The target is a cytoplasmic protein from Brucella.

Target sequence: MIAPDELARRIEKSLTDSRLSQPERILRRACRLIRDNKNGAAKEADDLLSQAGYDITAIELVELIGKKPWLLETLITNASQKTNGTGH

Starting binder sequence: MSLKERVIKEARSSLKSVTRARDKDGRNVYQILFTDGQSWKLSYKTLVNSYNNLSRRILNYGKKMSETELEFFKTNAEFIRLVLEEIKKQ

Predicted structure:
Amino acid sequence: MIAPDELARRIEKSLTDSRLSQPERILRRACRLIRDNKNGAAKEADDLLSQAGYDITAIELVELIGKKPWLLETLITNASQKTNGTGH
Amino acid sequence: MSLKERVIKEARSSLKSVTRARDKDGRNVYQILFTDGQSWKLSYKTLVNSYNNLSRRILNYGKKMSETELEFFKTNAEFIRLVLEEIKKQ
Repeated sequence: MIAPDELARRIEKSLTDSRLSQPERILRRACRLIRDNKNGAAKEADDLLSQAGYDITAIELVELIGKKPWLLETLITNASQKTNGTGH
Repeated sequence: MSLKERVIKEARSSLKSVTRARDKDGRNVYQILFTDGQSWKLSYKTLVNSYNNLSRRILNYGKKMSETELEFFKTNAEFIRLVLEEIKKQ
């Protein structure tokens, strides 16, 4: 099982490509907030996940991906679909 | 236990059910219930795209992956395959 801060770092690192879509950038920012785990960060991360089109809270995401880290690529693919992969 | 057997076992043990649902915008999605009680709502389009993307990554880069990376991508792909098979039964 991966610690929540290490999981958030792996997701953030996977999303460092300069060609990230807007939902991917929002996901990266939500993961940074989860990693930093400061007061209010969970609520801000929840709002960002919702803005990126995810129907999941930060705690749920950490628990889901922490238990099943192999789901990471589907998470990223979902962000790409919400980023208007059909846009333009 | 072989990599293939571990992949199949992990994917099967993770999925509890798939049901039709709606997202917060009212669009049709599938609610995937995991055996740990968590759930995730994904559209059919996302499921298919995820499977195709995972399959392409394994095909194109599988020889460059470590065994751990390959197991992760194969497990993800097998899990999505099981979800898509469950959808077909409905």

All structures and binding outcomes here are computer predictions, not measurements.

The first candidate carries S50L in binder helix 2 and is predicted to bind far worse than the parent sequence, the best design so far. The serine hydrogen-bonds to target T74 and lies against T74 and T77. With leucine, the binder cannot be placed reliably, which suggests that this site needs the hydroxyl, lacks room for a larger side chain, or both.

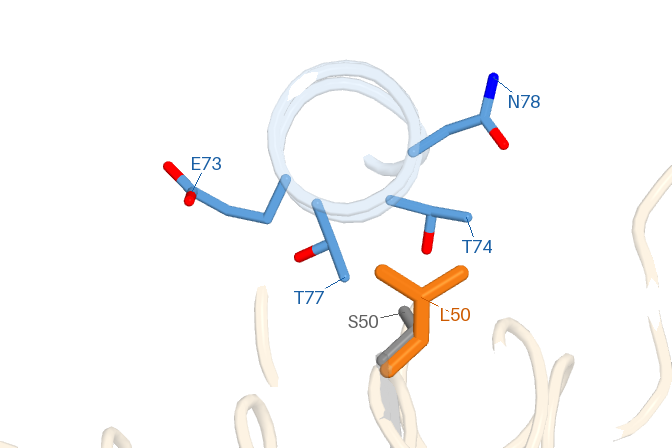
S50L overlaid on the parent pose near target E73, T74, T77 and N78, with the old side chain gray, the new one orange and target residues blue. In every panel, a dashed line is a polar contact in that particular model; the text goes by what most predictions agree on, which may be fewer bonds.

F73Y and N76Y, both in helix 3, are together computed to be highly unfavorable. In the parent sequence, binder F73 rests against target E73, while binder N76 hydrogen-bonds to target T74 and the backbone of W70. The candidate has no dependable binding mode. A tyrosine ring probably cannot reproduce the bonds of the compact amide, although the two mutations are not tested separately.

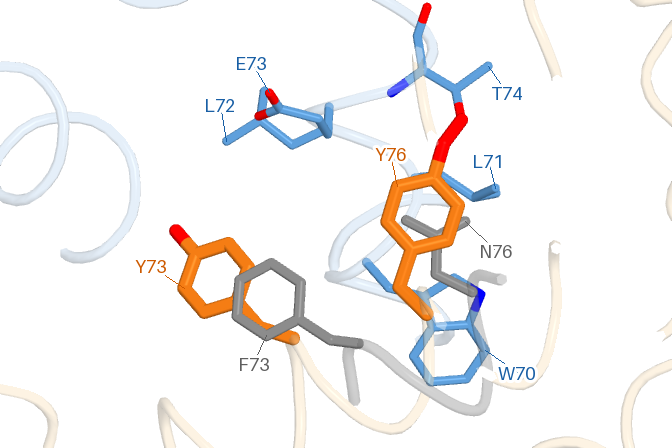
N76Y and F73Y beside target W70, L71, E73 and T74.

With N76V and F79Y in helix 3, the modelled interface deteriorates sharply. Valine has no side-chain group that can hydrogen-bond, and tyrosine adds a hydroxyl where binder F79 meets target W70 and L71. Either change could be costly, and the resulting complex is too uncertain to distinguish them.

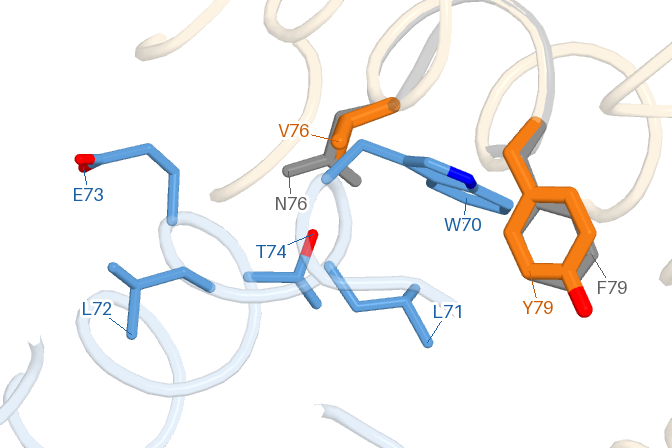
N76V and F79Y overlaid on the parent pose, near target W70, L71 and T74.

Combining K41N in strand 3 with R57L in helix 2 is predicted to be severely damaging. Binder K41 only grazes target D55, whereas binder R57 forms a salt bridge with target E73. Loss of that charge pair is the likelier cause, but no reliable complex emerges to support the inference.

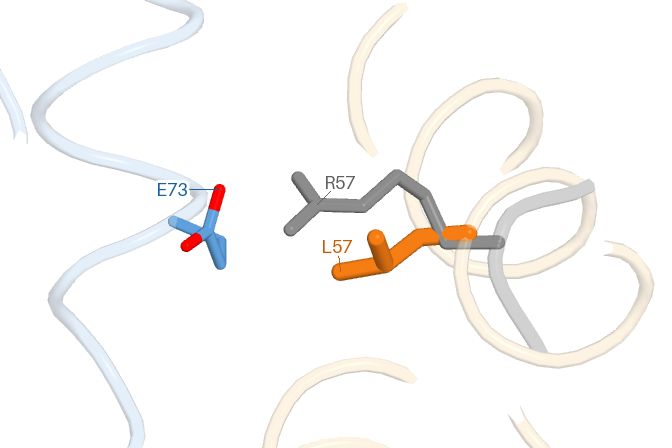
R57L overlaid on the parent pose, next to target E73.

W40I in strand 3 and T46N in helix 2 together give higher predicted affinity. Binder W40 lies against target L64, L71, T74 and L75, and the smaller isoleucine retains L64 and L75. Binder N46 keeps the contact with target N78 and adds a hydrogen bond to it. Elsewhere, binder K24 and Q38 gain hydrogen bonds to target D55 and the E63 backbone, respectively, while losses include the salt bridge from binder D36 to target K67. The benefit may reflect this broader resettling, and the comparison credits neither mutation alone. Both enter the parent sequence.

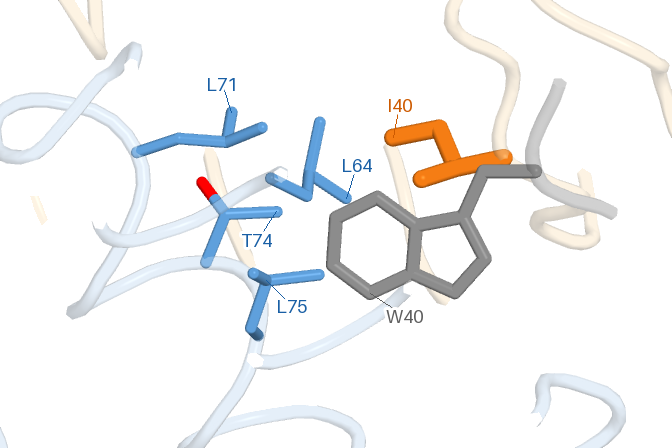
W40I among target L64, L71, T74 and L75.

The candidate with S14I in helix 1 and F72L in helix 3 is predicted to bind worse. Both positions still touch target W70, but leucine loses the phenylalanine's contact with target P69. Binder E10 also loses its hydrogen bond to W70, while binder N53 gains one to target E73. These changes do not establish which mutation is responsible, and neither is kept.

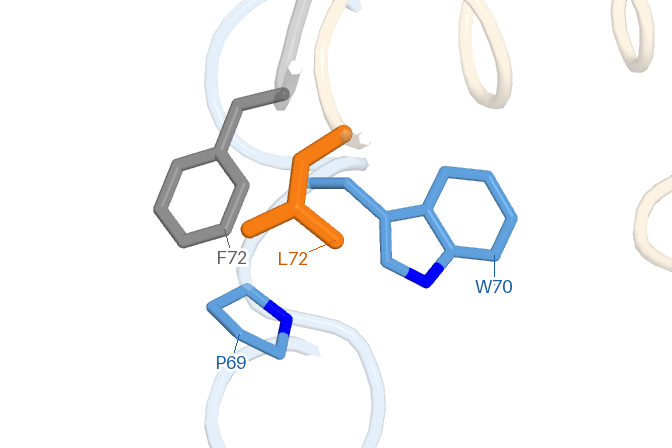
F72L beside target P69 and W70.

Q38E, in strand 3, lowers predicted affinity. The glutamine hydrogen-bonds to target K68 and the backbone of E63. Glutamate stays against target L64 but trades those bonds for a salt bridge with K67, and the backbone of binder K24 loses its bond to target D55. A carboxylate cannot donate a hydrogen bond as an amide can, which may explain why the new charge pair does not compensate.

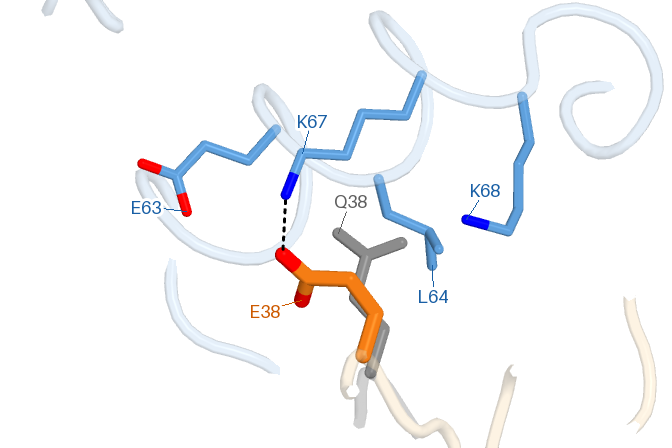
Q38E with target E63, L64, K67 and K68.

T75L, in helix 3, is predicted to be tolerated, with no clear gain or loss. Leucine leans on target W70 as threonine does. Binder Q38 gains contact with target K67, and binder E10 loses its hydrogen bond to W70, so that bond appears dispensable here. The parent sequence keeps T75.

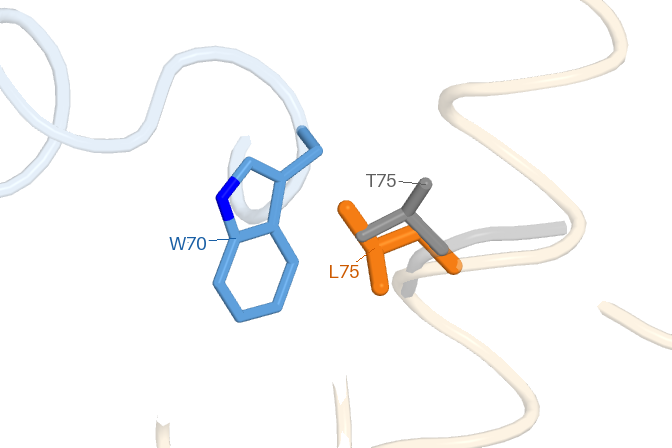
T75L against target W70.

Pairing F72I with T75I in helix 3 leaves predicted affinity about the same. Both isoleucines contact target W70, although position 72 no longer reaches target P69. This edge of the interface seems to accept different side chains against the tryptophan, without strictly needing the proline contact. The pair is not carried forward.

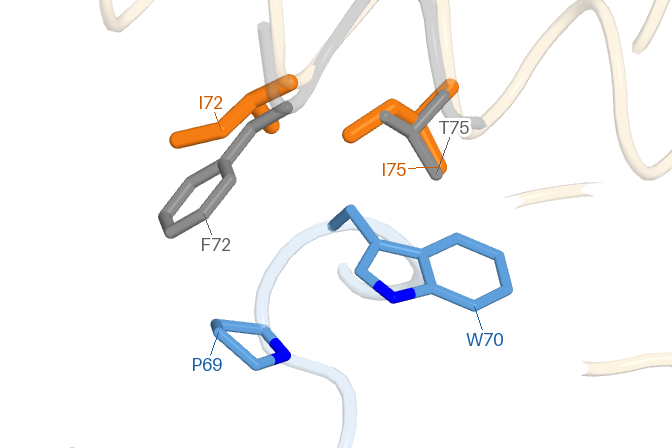
F72I and T75I near target P69 and W70.

L42P in strand 3 with N76W in helix 3 is computed to be strongly unfavorable. In the parent sequence, binder L42 touches target N78, and binder N76 sits against target W70 and L71 while bonding to T74 and the W70 backbone. No credible complex is obtained for the candidate. Proline may disrupt the strand, and tryptophan is probably a poor fit for the asparagine's site.

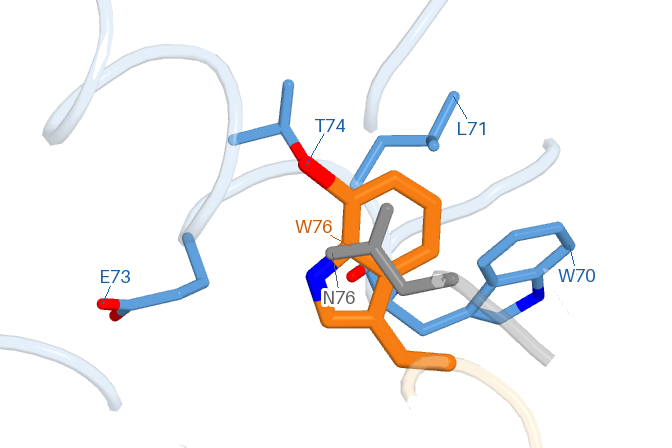
N76W with target W70, L71, E73 and T74.

N76M alone makes predicted affinity much lower. Methionine touches target W70 and E73 but forms none of the asparagine's hydrogen bonds. The bonds from binder S50 to target T74 and from binder E10 to target W70 also disappear. Because position 76 is isolated here, the result suggests that nonpolar contact cannot replace its polar bonds, consistent with the tyrosine, valine and tryptophan candidates.

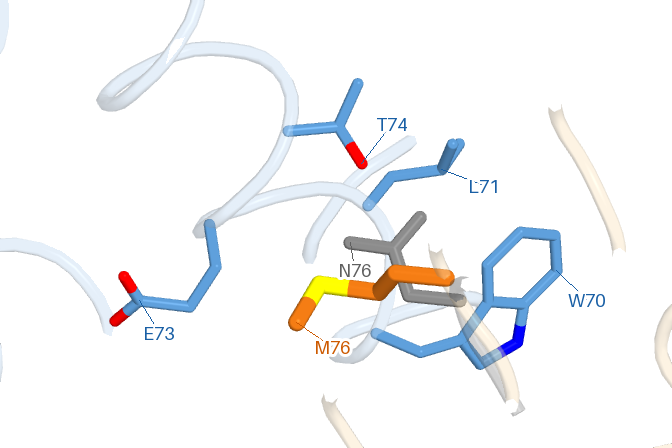
N76M beside target W70, L71, E73 and T74.

When N76R is combined with F79H, the binder is predicted to bind far worse. The mutations replace the amide that links target W70 and T74, along with a phenyl ring resting on W70, and leave the binder's placement uncertain. Arginine can donate hydrogen bonds but is probably too long to reproduce those of asparagine. The more polar histidine may add to the cost.

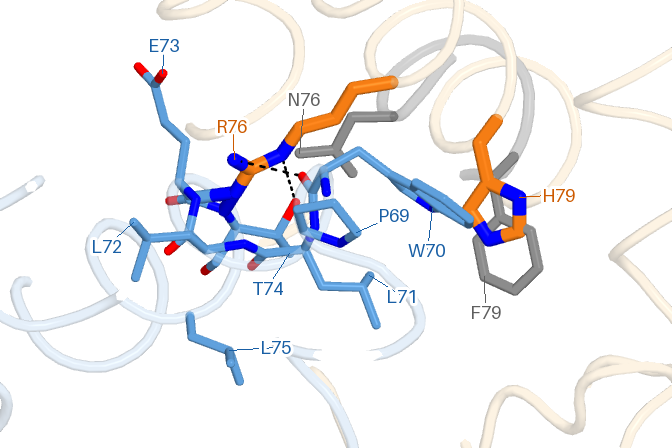
N76R and F79H with target residues P69 to L75.

With F73K in helix 3, the modelled interface improves. Phenylalanine merely lies against target E73, whereas lysine forms a salt bridge with it. Binder R57 also gains packing against that glutamate, and binder I40 reaches target I56. A positive charge plausibly suits this acidic spot better than an aromatic ring does. F73K joins the parent sequence.

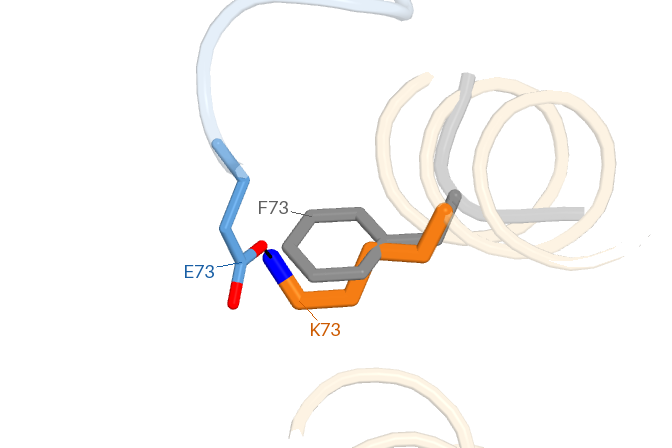
F73K next to target E73.

Q38Y is computed to be unfavorable. Tyrosine spreads across target E60, E63, L64 and K67 and hydrogen-bonds to E63, but gives up the glutamine's bonds to K68 and the E63 backbone. Binder K24 loses contact with target D55, and binder D36 loses its salt bridge with target K68, although binder S14 now engages that lysine. As with glutamate, the new contacts appear not to make up for the glutamine's particular bonds.

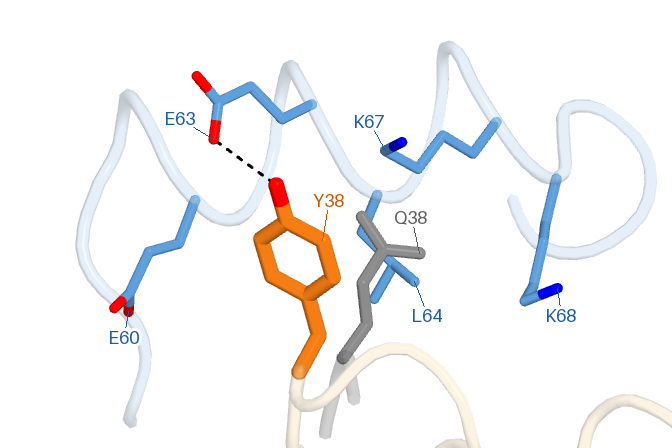
Q38Y among target E60, E63, L64, K67 and K68.

N46T, which restores the starting residue in helix 2, is predicted to be advantageous. Threonine preserves the packing and hydrogen bond with target N78 and also bonds to Q81, which may outweigh losses elsewhere, including the bond from the binder K24 backbone to target D55. The result suggests that W40I supplied the benefit of the earlier pair, although the background now includes F73K. T46 is adopted into the parent sequence.

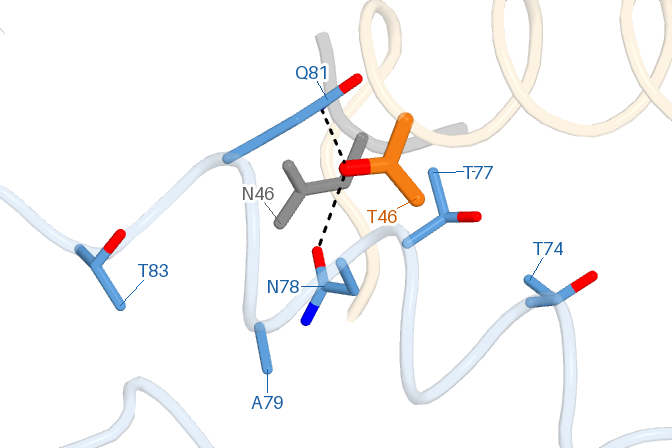
N46T near target T74, T77, N78 and Q81.

N49Y, in helix 2, leaves the modelled interface neither better nor worse. The asparagine's hydrogen bond to target Q81 gives way to tyrosine contact with T77. Binder I80 gains contact with target T74, while binder D23 loses its salt bridge to target K82 and binder I40 parts from target L64. Gains and losses seem to balance, and N49 stays.

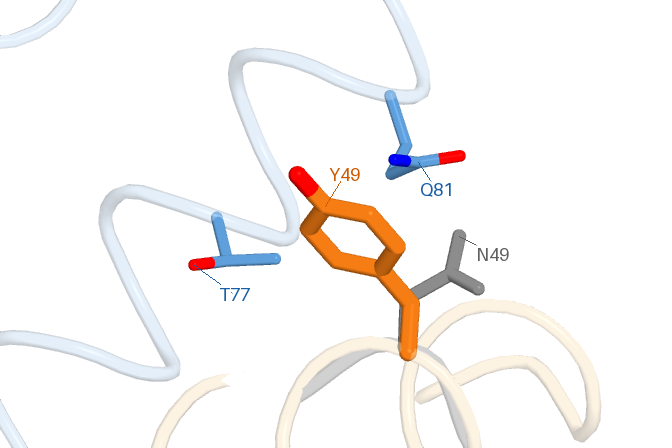
N49Y with target T77 and Q81.

For F34D in strand 2 with F79V in helix 3, predicted affinity is far lower. Binder F34 covers target L64, K68 and L71, whereas aspartate instead forms a salt bridge with K67. Valine still touches target W70. The binder shifts, gaining contacts along helix 2 but separating its E10 from target W70 and breaking the salt bridge from its D23 to target K82. Placing a charge at a hydrophobic patch is the likely problem, though F79V may contribute.

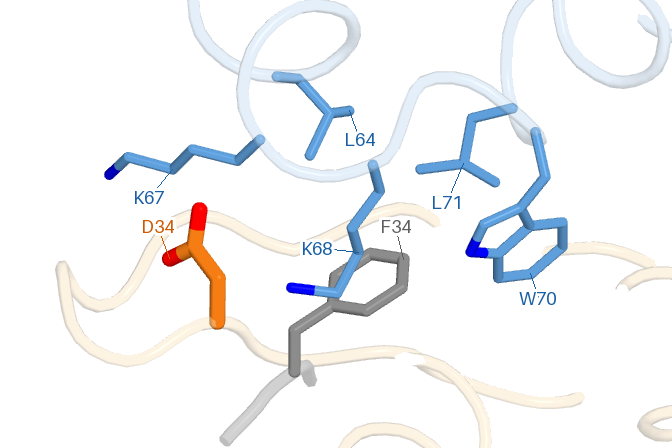
F34D near target L64, K67, K68, W70 and L71.

F72H, in helix 3, is computed to be roughly neutral. Histidine contacts target P69 and W70 just as phenylalanine does, and binder T46 and N49 make added contact with target Q81. A more polar ring thus seems acceptable here, but the parent sequence retains F72.

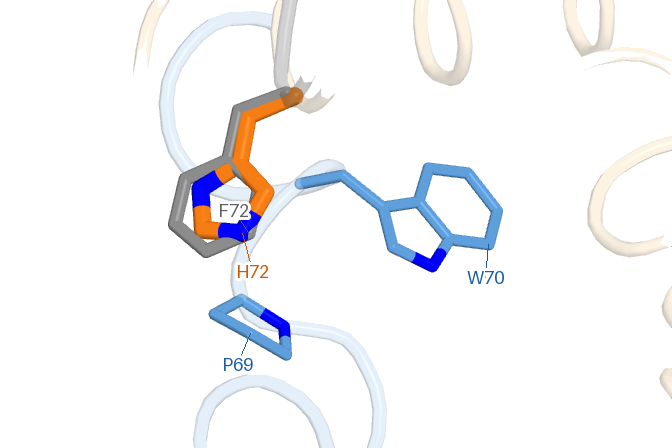
F72H beside target P69 and W70.

The best design overall is the candidate produced by N46T. It differs from the start by W40I and F73K, has a confidently modelled interface and is predicted to bind far better.

Final binder sequence: MSLKERVIKEARSSLKSVTRARDKDGRNVYQILFTDGQSIKLSYKTLVNSYNNLSRRILNYGKKMSETELEFKKTNAEFIRLVLEEIKKQ

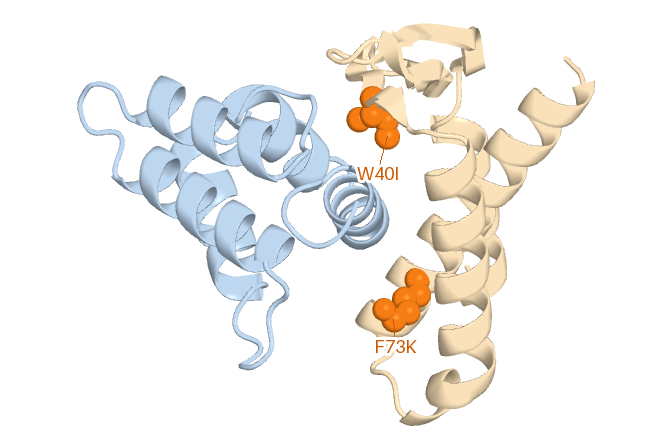
The final complex, with the target pale blue, the binder pale orange and the side chains changed by W40I and F73K as orange spheres.

The predictions favor a binder that surrounds target W70 and makes closely fitted hydrogen bonds beside it. Binder N76 bonds to the target's W70 backbone and T74, and binder S50 also bonds to T74, so both positions are best kept small and polar. The target patch of L64, L71 and L75 is suited by hydrophobic side chains, with phenylalanine at binder position 34 and isoleucine at 40. Target E73 favors positive partners, supplied by binder R57 and K73. Glutamine is preferred at binder position 38, linking the target's E63 backbone and K68, and threonine at 46, linking target N78 and Q81.

Binder positions 49, 72 and 75 allow some variation without predicted gain. Binder F79 is reasonably left against target W70, though it is never varied alone. The predictions argue against replacing N76, putting leucine at 50, or exchanging Q38 for an acid or a bulky ring. Less directly, because the evidence comes from paired mutations, they also disfavor an acid at 34, proline at 42 and loss of the positive charge at 57.